# Substitutions in an antibody Fv against an OmpR/PhoB-type domain

## The starting design

The starting design was an antibody Fv modelled against an OmpR/PhoB-type domain-containing protein from Pseudomonadota, possibly just one domain of that protein. All structures and changes in binding described here were computed, and none was checked by measurement.

Target: MGLNPQQLLAFGRFRLDTSRGLLYRDGAPVTLGSRARVLLVLLVERAGEVLSHRELERAVWPRAVDGSNLRAQVIRLRRALDDGEEGRRYIANVARRGYSFVGEVERVSMG

Starting Fv: VH: QVQLQQSGADLVRPGASVKLSCTASGFSVKNHYIHWVKQRPEQGLEWIGRIYPFSGSIKYAPKFQDKATLTADTSSNTAYLQLSSLTSEDTAVYYCGRGILLTSWGQGTTLTVSS VL: DIVMTQSQKLMSTSVGDRVSITCKASQIVNELLAWYQQKPGQSPKPLIYLASTRHTGVPDRFTGSGSGTDFTLTINNVQSDDLADYFCLQQSQDPRTFGAGTKLELK

Predicted starting complex, target first:
């Protein structure tokens, strides 16, 4: 099982089970809506990449939807992640291009 | 105790290739972006590119796309910058750095290309 | 490429003063701006990332401000140890690009 375990991504005090879309903060579950879960998994799995508004919208809303909802989901994620507290930053808006997850991510195996 | 230890100074002839190393301690290169930066005394700092070994993602600045090759060996926890077809313009100090936002730097490697 | 301009190449100051070093981007980079300190013979040392967040271990007399295109690194109560070059870096768009630097010297 060594190189392809269940995907658990760690950043700061958070752990993300990418297969189930479950987020933990200091070991305790964090409630996220289904759209916020999809958005978070995509951003963290591709940490350091700039993901376009359109790419994010199509992943979160596979049927055509007004892009105004993406910003609301980012705000919800930032709040759930305490983004900006104690000097910790996770989601950056990249002007005219999209969003990027800028936290350092470790990949761990669930044993 | 995040640290990046770079290979020692090197003197090479024009036309040759060289491979500079950047060995990590306190973290795994597999899980972090590794950047390379060139510094010349009069030209300042130039970003060469970055590698994310986990995904295999590599990006280069356009001016270095035909000059530089970034690789990583996770078993030795080392990232590499290979420079080809060396000219005097490649004489510089080369730094590696860690993190999406480039928050840790190695000590630098001085490369001298002399005819 | 985004051009980063540090219009002040050399600044002279005295211990205890307040100094402001500026950096302007040719395009909007939002908060994706970092500051580095470099002393002769040394690698760049991270000071500030995301425009205003101090890197671990950086004294609070170093502050970063600005967003969009105009950024400032302010050094309060300048110390002799602050004699160095200071560079900005935009991280909004590849290739990432550095300013040419501002050398701070003491009178």

Numbering is sequential along each chain. Binder residues are labelled VH or VL, and all others belong to the target.

VH met the target's E104, E106 and R107 through CDR-H1 and CDR-H2, while CDR-H3 rested against A47, G48 and V102. VL covered target G87 and R89 and the stretch from N93 to R97. The starting design served as the first lead.

## Design 1: VH H to D at position 32, VL N to D at position 30

VH H32 in CDR-H1 had lain against target E104 and E106 and hydrogen-bonded to both. VL N30 in CDR-L1 had bonded to the N93 backbone and touched A95. Changing both to aspartate was strongly disfavored by the calculation, and no reliable pose emerged. A carboxylate at VH 32 would probably repel the glutamates, though either substitution could have contributed.

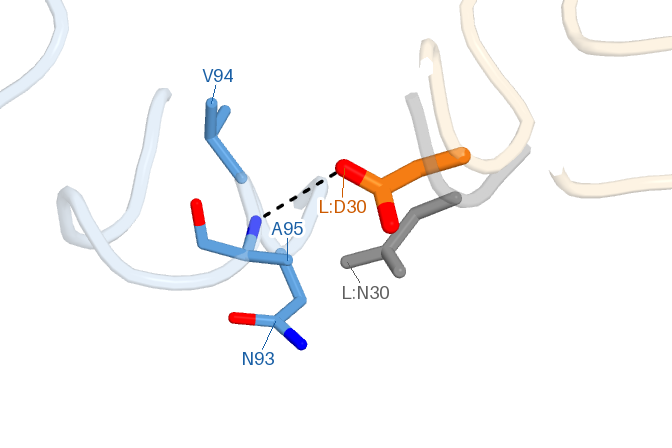
VL N to D at position 30 near target N93, V94 and A95, with the old side chain gray, the new one orange and the target blue. These views use one predicted model apiece and draw its polar contacts as dashes; a bond that most other predictions lack is treated as absent in the text.

## Design 2: VH R to H at position 50, VH Y to E at position 52

Both substitutions fell in CDR-H2, where VH R50 had no consistent target contact and VH Y52 hydrogen-bonded to R107. The calculation disfavored the pair by a wide margin and could not place the Fv with confidence. Glutamate might seem a natural partner for arginine, but it may have lacked the tyrosine's reach, or VH R50 may have mattered indirectly.

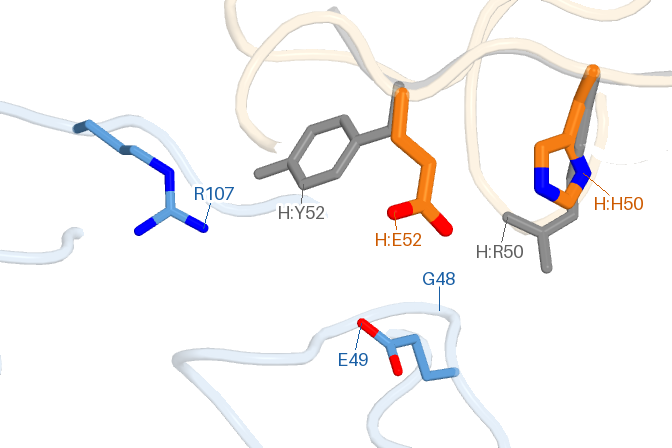
VH R to H at position 50 and Y to E at position 52, laid onto the earlier pose near target G48, E49 and R107.

## Design 3: VL N to S at position 30

Serine replaced VL N30, the asparagine that met the target's N93 backbone and A95. This design was favored by the calculation and became the current lead. VL S30 hydrogen-bonded to the A95 backbone, while VH Y33 lost its bond to the A47 backbone and VL I28 left A95. A short hydroxyl side chain may fit more comfortably against this turn of the target.

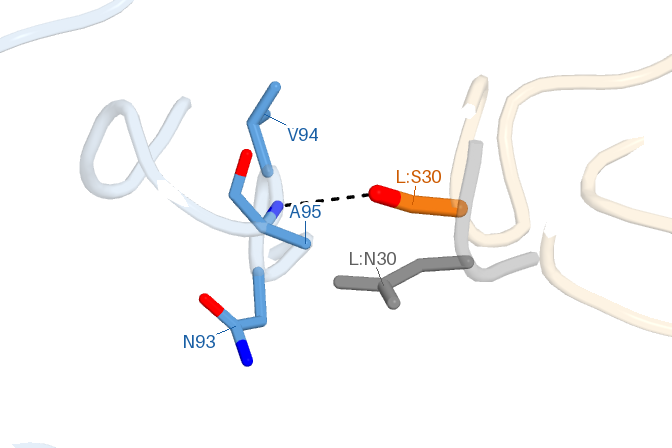
VL N to S at position 30 beside target N93, V94 and A95.

## Design 4: VH F to K at position 54, VL S to F at position 30

VH F54 in CDR-H2, which lay against target R107, became lysine, and VL S30, bonded to the A95 backbone, became phenylalanine. The result was heavily disfavored, with no dependable binding geometry. Lysine would bring a positive charge toward R107, and phenylalanine would trade a hydrogen bond for bulk. Their effects could not be separated.

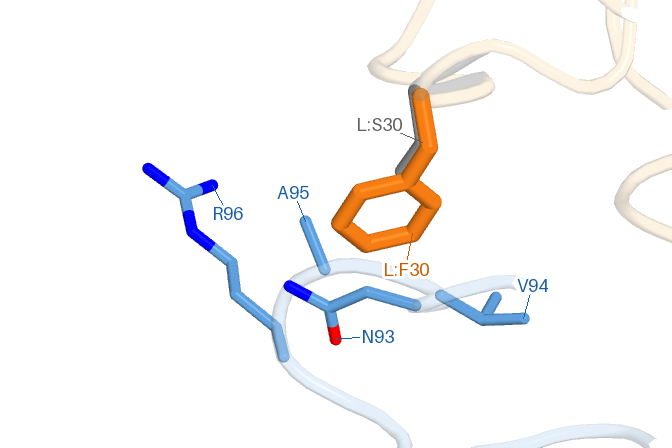
VL S to F at position 30, laid onto the earlier pose near target N93, V94, A95 and R96.

## Design 5: VH L to Y at position 101

Tyrosine took the place of VH L101, a CDR-H3 residue in nonpolar contact with target V102. The calculation strongly disfavored it and left the complex uncertain. The longer, rigid ring with its polar tip probably did not fit the space leucine had filled.

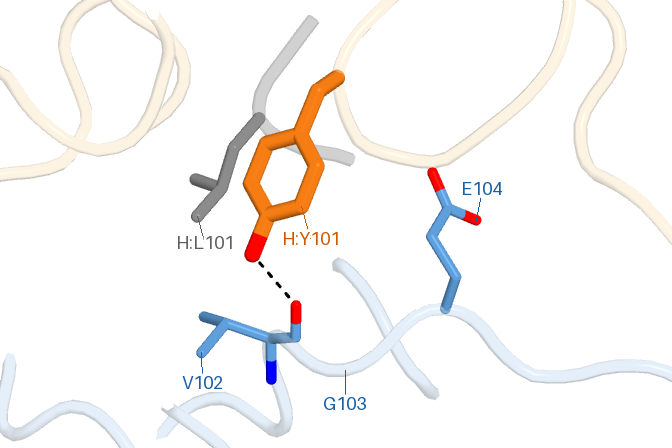
VH L to Y at position 101 near target V102, G103 and E104.

## Design 6: VL L to F at position 32

VL L32 in CDR-L1 had touched target V94 and was changed to phenylalanine. The calculation was essentially indifferent, so the current lead kept leucine. The ring reached A92 as well as V94, and the VH S28 backbone gained a hydrogen bond to E106. There was evidently room here, but the added contact brought no clear predicted benefit.

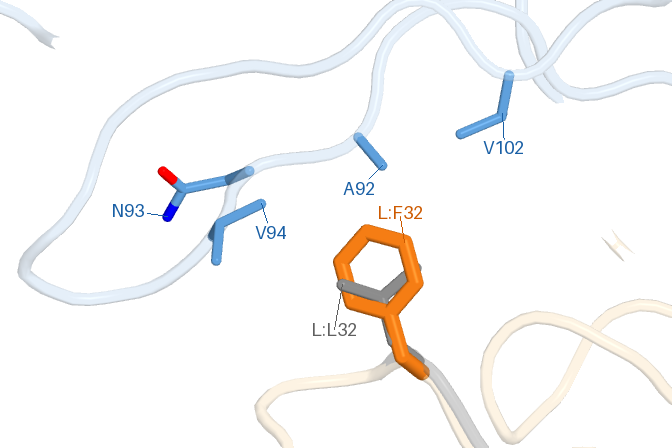
VL L to F at position 32 with target A92, N93, V94 and V102.

## Design 7: VH N to D at position 31, VL Q to E at position 93

Two amides became acids. VH N31 in CDR-H1 had touched and hydrogen-bonded to target E106, and VL Q93 in CDR-L3 had only grazed R97. The pair was favored by the calculation, and both substitutions entered the current lead.

VH D31 stayed against E106 but now also lay along R107, forming a salt bridge with it and a hydrogen bond to its backbone. VL E93 remained at the fringe of R97, and VH Y33 regained its bond to the A47 backbone. The new charge pairing is a plausible explanation, although neither substitution was tested alone.

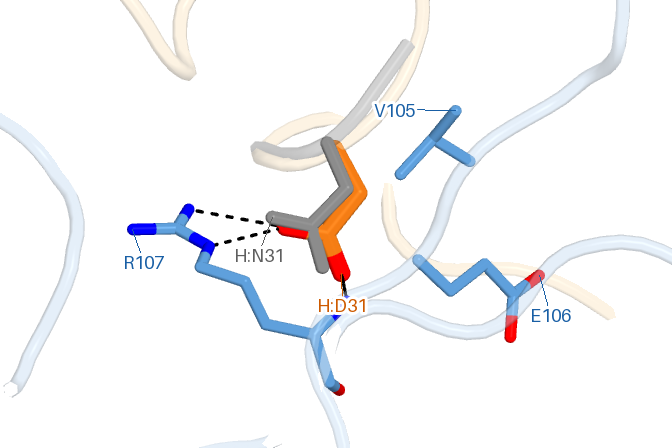
VH N to D at position 31 beside target V105, E106 and R107.

## Design 8: VH I to L at position 100, VH L to I at position 101

These CDR-H3 neighbors exchanged side chains. VH I100 had nestled against target A47, G48 and V102, with its backbone bonded to E104, while VH L101 also met V102. The swap was sharply disfavored and yielded no trustworthy pose. Since size and hydrophobicity were unchanged, side-chain branching probably mattered at one or both positions.

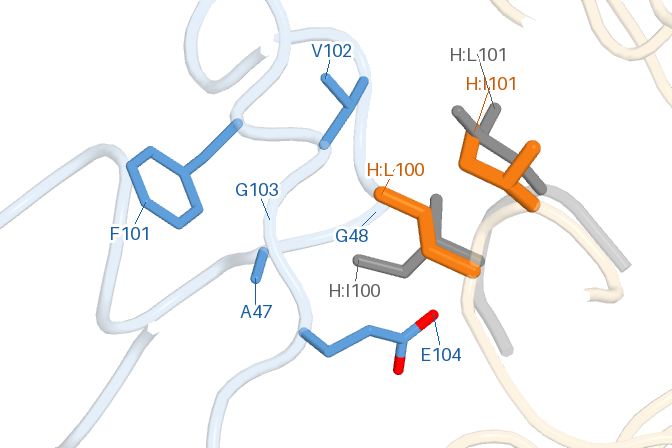
VH I to L at position 100 and L to I at position 101 near target A47, G48, V102 and E104.

## Design 9: VH I to G at position 100

Glycine removed the VH I100 side chain from its place against target A47, G48 and V102. The calculation strongly disfavored this design, and its placement was unresolved. Glycine would likely leave a gap and loosen the backbone that had bonded to E104.

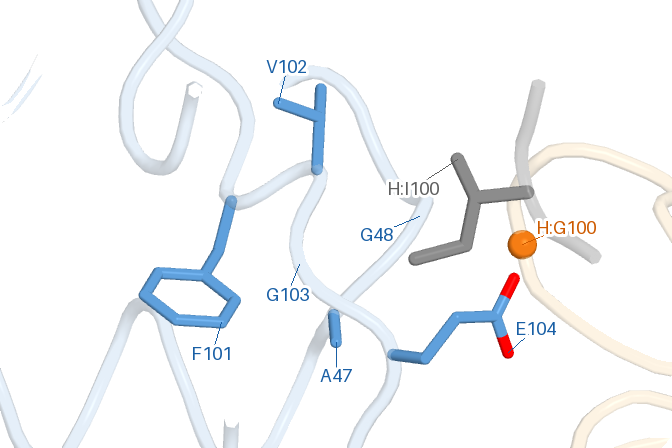
VH I to G at position 100 near target A47, G48, V102 and E104.

## Design 10: VL S to E at position 30

VL S30, hydrogen-bonded to the target's A95 backbone, was changed to glutamate. The substitution was disfavored relative to the current lead. VL E30 touched A95 without forming the bond, presumably because a long, acidic side chain could not donate to the backbone as serine could.

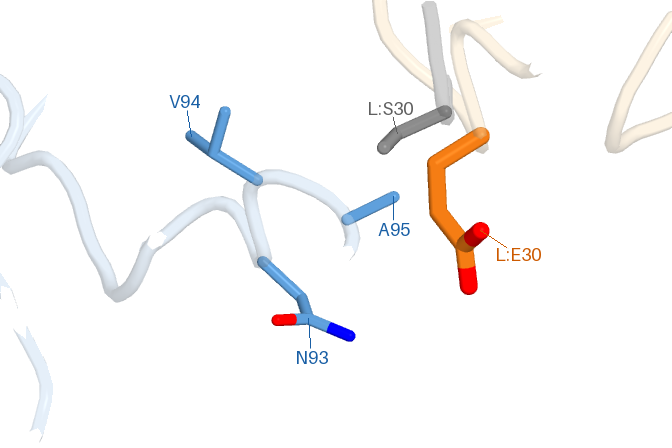
VL S to E at position 30 beside target N93, V94 and A95.

## Design 11: VH G to I at position 99, VL L to Q at position 50

VH G99 in CDR-H3 had just brushed target E104, and VL L50 in CDR-L2 had rested on R89. Isoleucine and glutamine at these respective sites were strongly disfavored by the calculation, which found no convincing arrangement. Crowding in CDR-H3, loss of nonpolar contact along R89, or both could have been responsible.

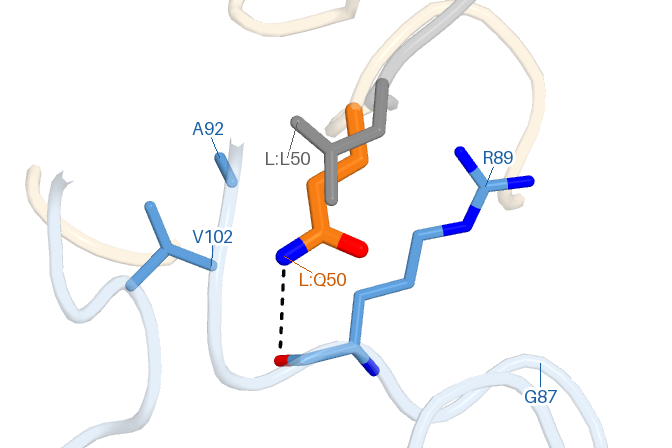
VL L to Q at position 50 with target G87, R89, A92 and V102.

## Design 12: VH F to Y at position 54, VL S to L at position 92

Tyrosine replaced VH F54 against target R107, and leucine replaced VL S92 in CDR-L3, whose backbone had bonded to R97 in the starting design. The calculation favored the combination, making it the current lead.

VH Y54 kept a ring against R107, and VL L92 took over contact with V94 from VL L32. VL E93 now formed a salt bridge with R97. VH H32 recovered contact with E104 and VH Y52 its bond to R107, while VH Y33 drew back from A47 and G48. Better coverage of V94 and the added salt bridge may have helped, but the gain could not be assigned to either substitution.

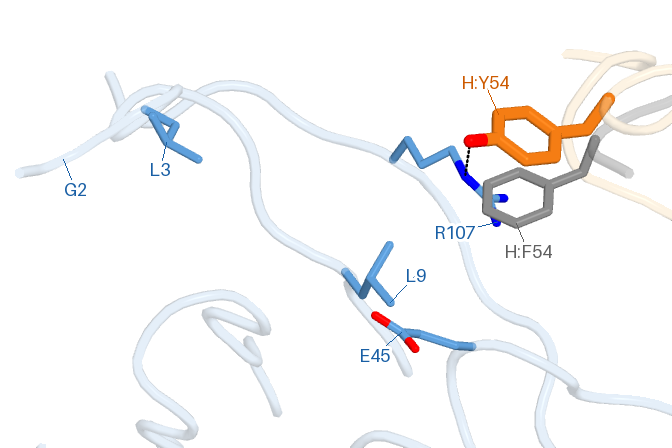
VH F to Y at position 54 with target R107, L3, L9 and E45.

## Design 13: VH I to S at position 100, VL T to H at position 53

Serine replaced VH I100 against target A47, G48 and V102, while histidine replaced VL T53, a CDR-L2 residue touching G87 and R89. This pair was heavily disfavored and gave no credible pose. As with glycine, lost nonpolar bulk at VH 100 was a likely cause, though the histidine may also have interfered.

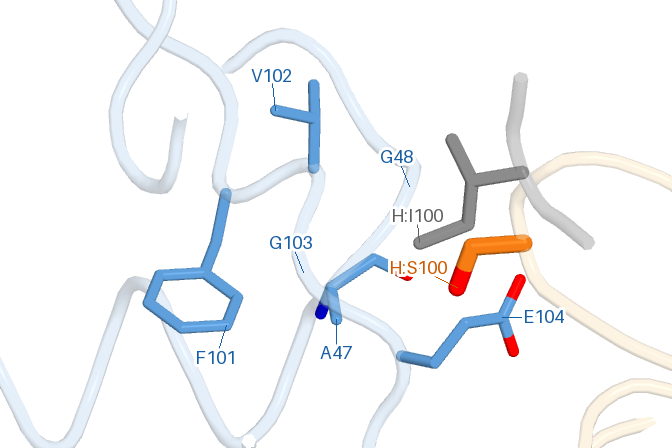
VH I to S at position 100 near target A47, G48, V102 and E104.

## Design 14: VH Y to F at position 33, VH R to D at position 98

In the current lead, VH Y33 in CDR-H1 only skimmed target A47, G48 and E49, while VH R98 in CDR-H3 formed a salt bridge with E106. The calculation disfavored the double substitution by a large margin.

VH F33 settled against G48, but VH D98 lost the salt bridge and sat near the like-charged E104. VH D31 came close to the charge of E106, and VH H32 lost its bond to E104 and its close fit against both glutamates. Repulsion seemed the likeliest cause, although the phenylalanine's share was unknown.

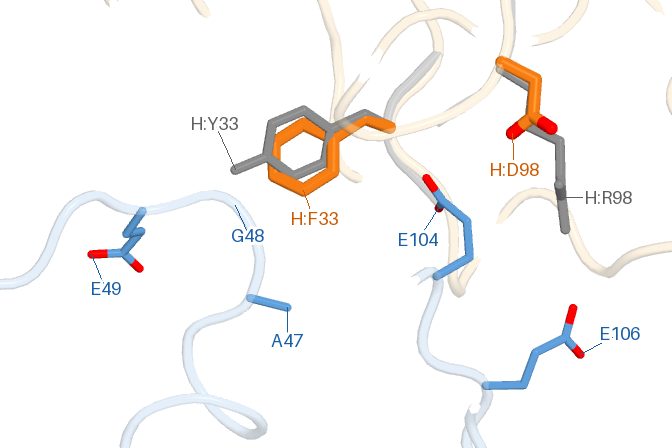
VH Y to F at position 33 and R to D at position 98 with target A47, G48, E49, E104 and E106.

## Design 15: VH H to N at position 32, VL E to D at position 31

VH H32 had engaged target E104 and E106. VL E31 in CDR-L1 had formed a salt bridge with R89 and a hydrogen bond to the N93 backbone. Shortening them to asparagine and aspartate was disfavored, and the current lead stood.

VH N32 kept only a hydrogen bond to E106, and VL D31 made no lasting contact, suggesting that both lacked reach. VH D31 lay against R107 but near the charge of E106, and VH Y33 bonded again to the A47 backbone.

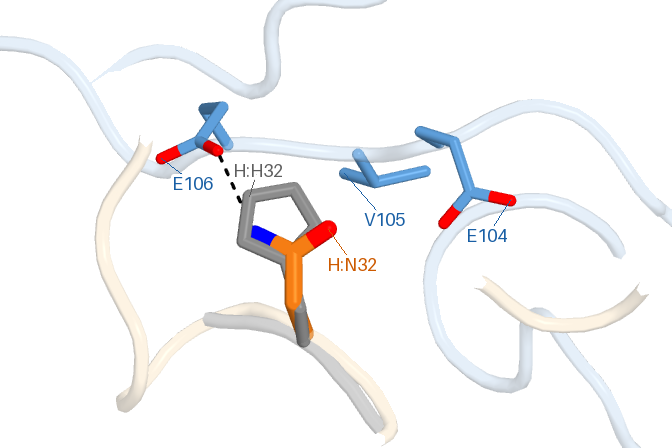
VH H to N at position 32 beside target E104, V105 and E106.

## The resulting Fv

Design 12 was the best overall, strongly favored over the start and with a confidently predicted interface. It carried N to D at position 31 and F to Y at position 54 in VH. In VL it carried N to S at position 30, S to L at position 92 and Q to E at position 93.

Final Fv: VH: QVQLQQSGADLVRPGASVKLSCTASGFSVKDHYIHWVKQRPEQGLEWIGRIYPYSGSIKYAPKFQDKATLTADTSSNTAYLQLSSLTSEDTAVYYCGRGILLTSWGQGTTLTVSS VL: DIVMTQSQKLMSTSVGDRVSITCKASQIVSELLAWYQQKPGQSPKPLIYLASTRHTGVPDRFTGSGSGTDFTLTINNVQSDDLADYFCLQQLEDPRTFGAGTKLELK

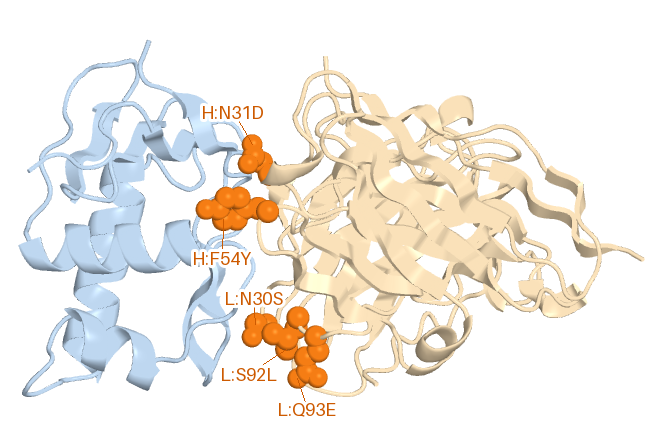
The final complex, with the target pale blue, the binder pale orange and side chains that differ from the start as orange spheres.

## What this target wants from a binder

The predictions favored a closely fitted nonpolar center, with VH I100 and L101 against target A47, G48 and V102. Every design that shrank, enlarged or reshaped these side chains was strongly disfavored.

Around that center, they favored complementary polar groups, though much of this evidence came from paired substitutions. VH H32 and R98 served the acidic E104 and E106, while VH D31 and the rings of VH Y52 and Y54 met R107. Glutamates at VL 31 and 93 reached R89 and R97. VL Y49, L50 and T53 covered G87 and R89, VL L92 covered V94, and a small hydrogen-bond donor at VL 30 suited the A95 backbone.

The predictions argued against acids at VH 32 or 98, a positive charge at VH 54, acidic or bulky residues at VL 30, and shorter side chains at VH 32 and VL 31.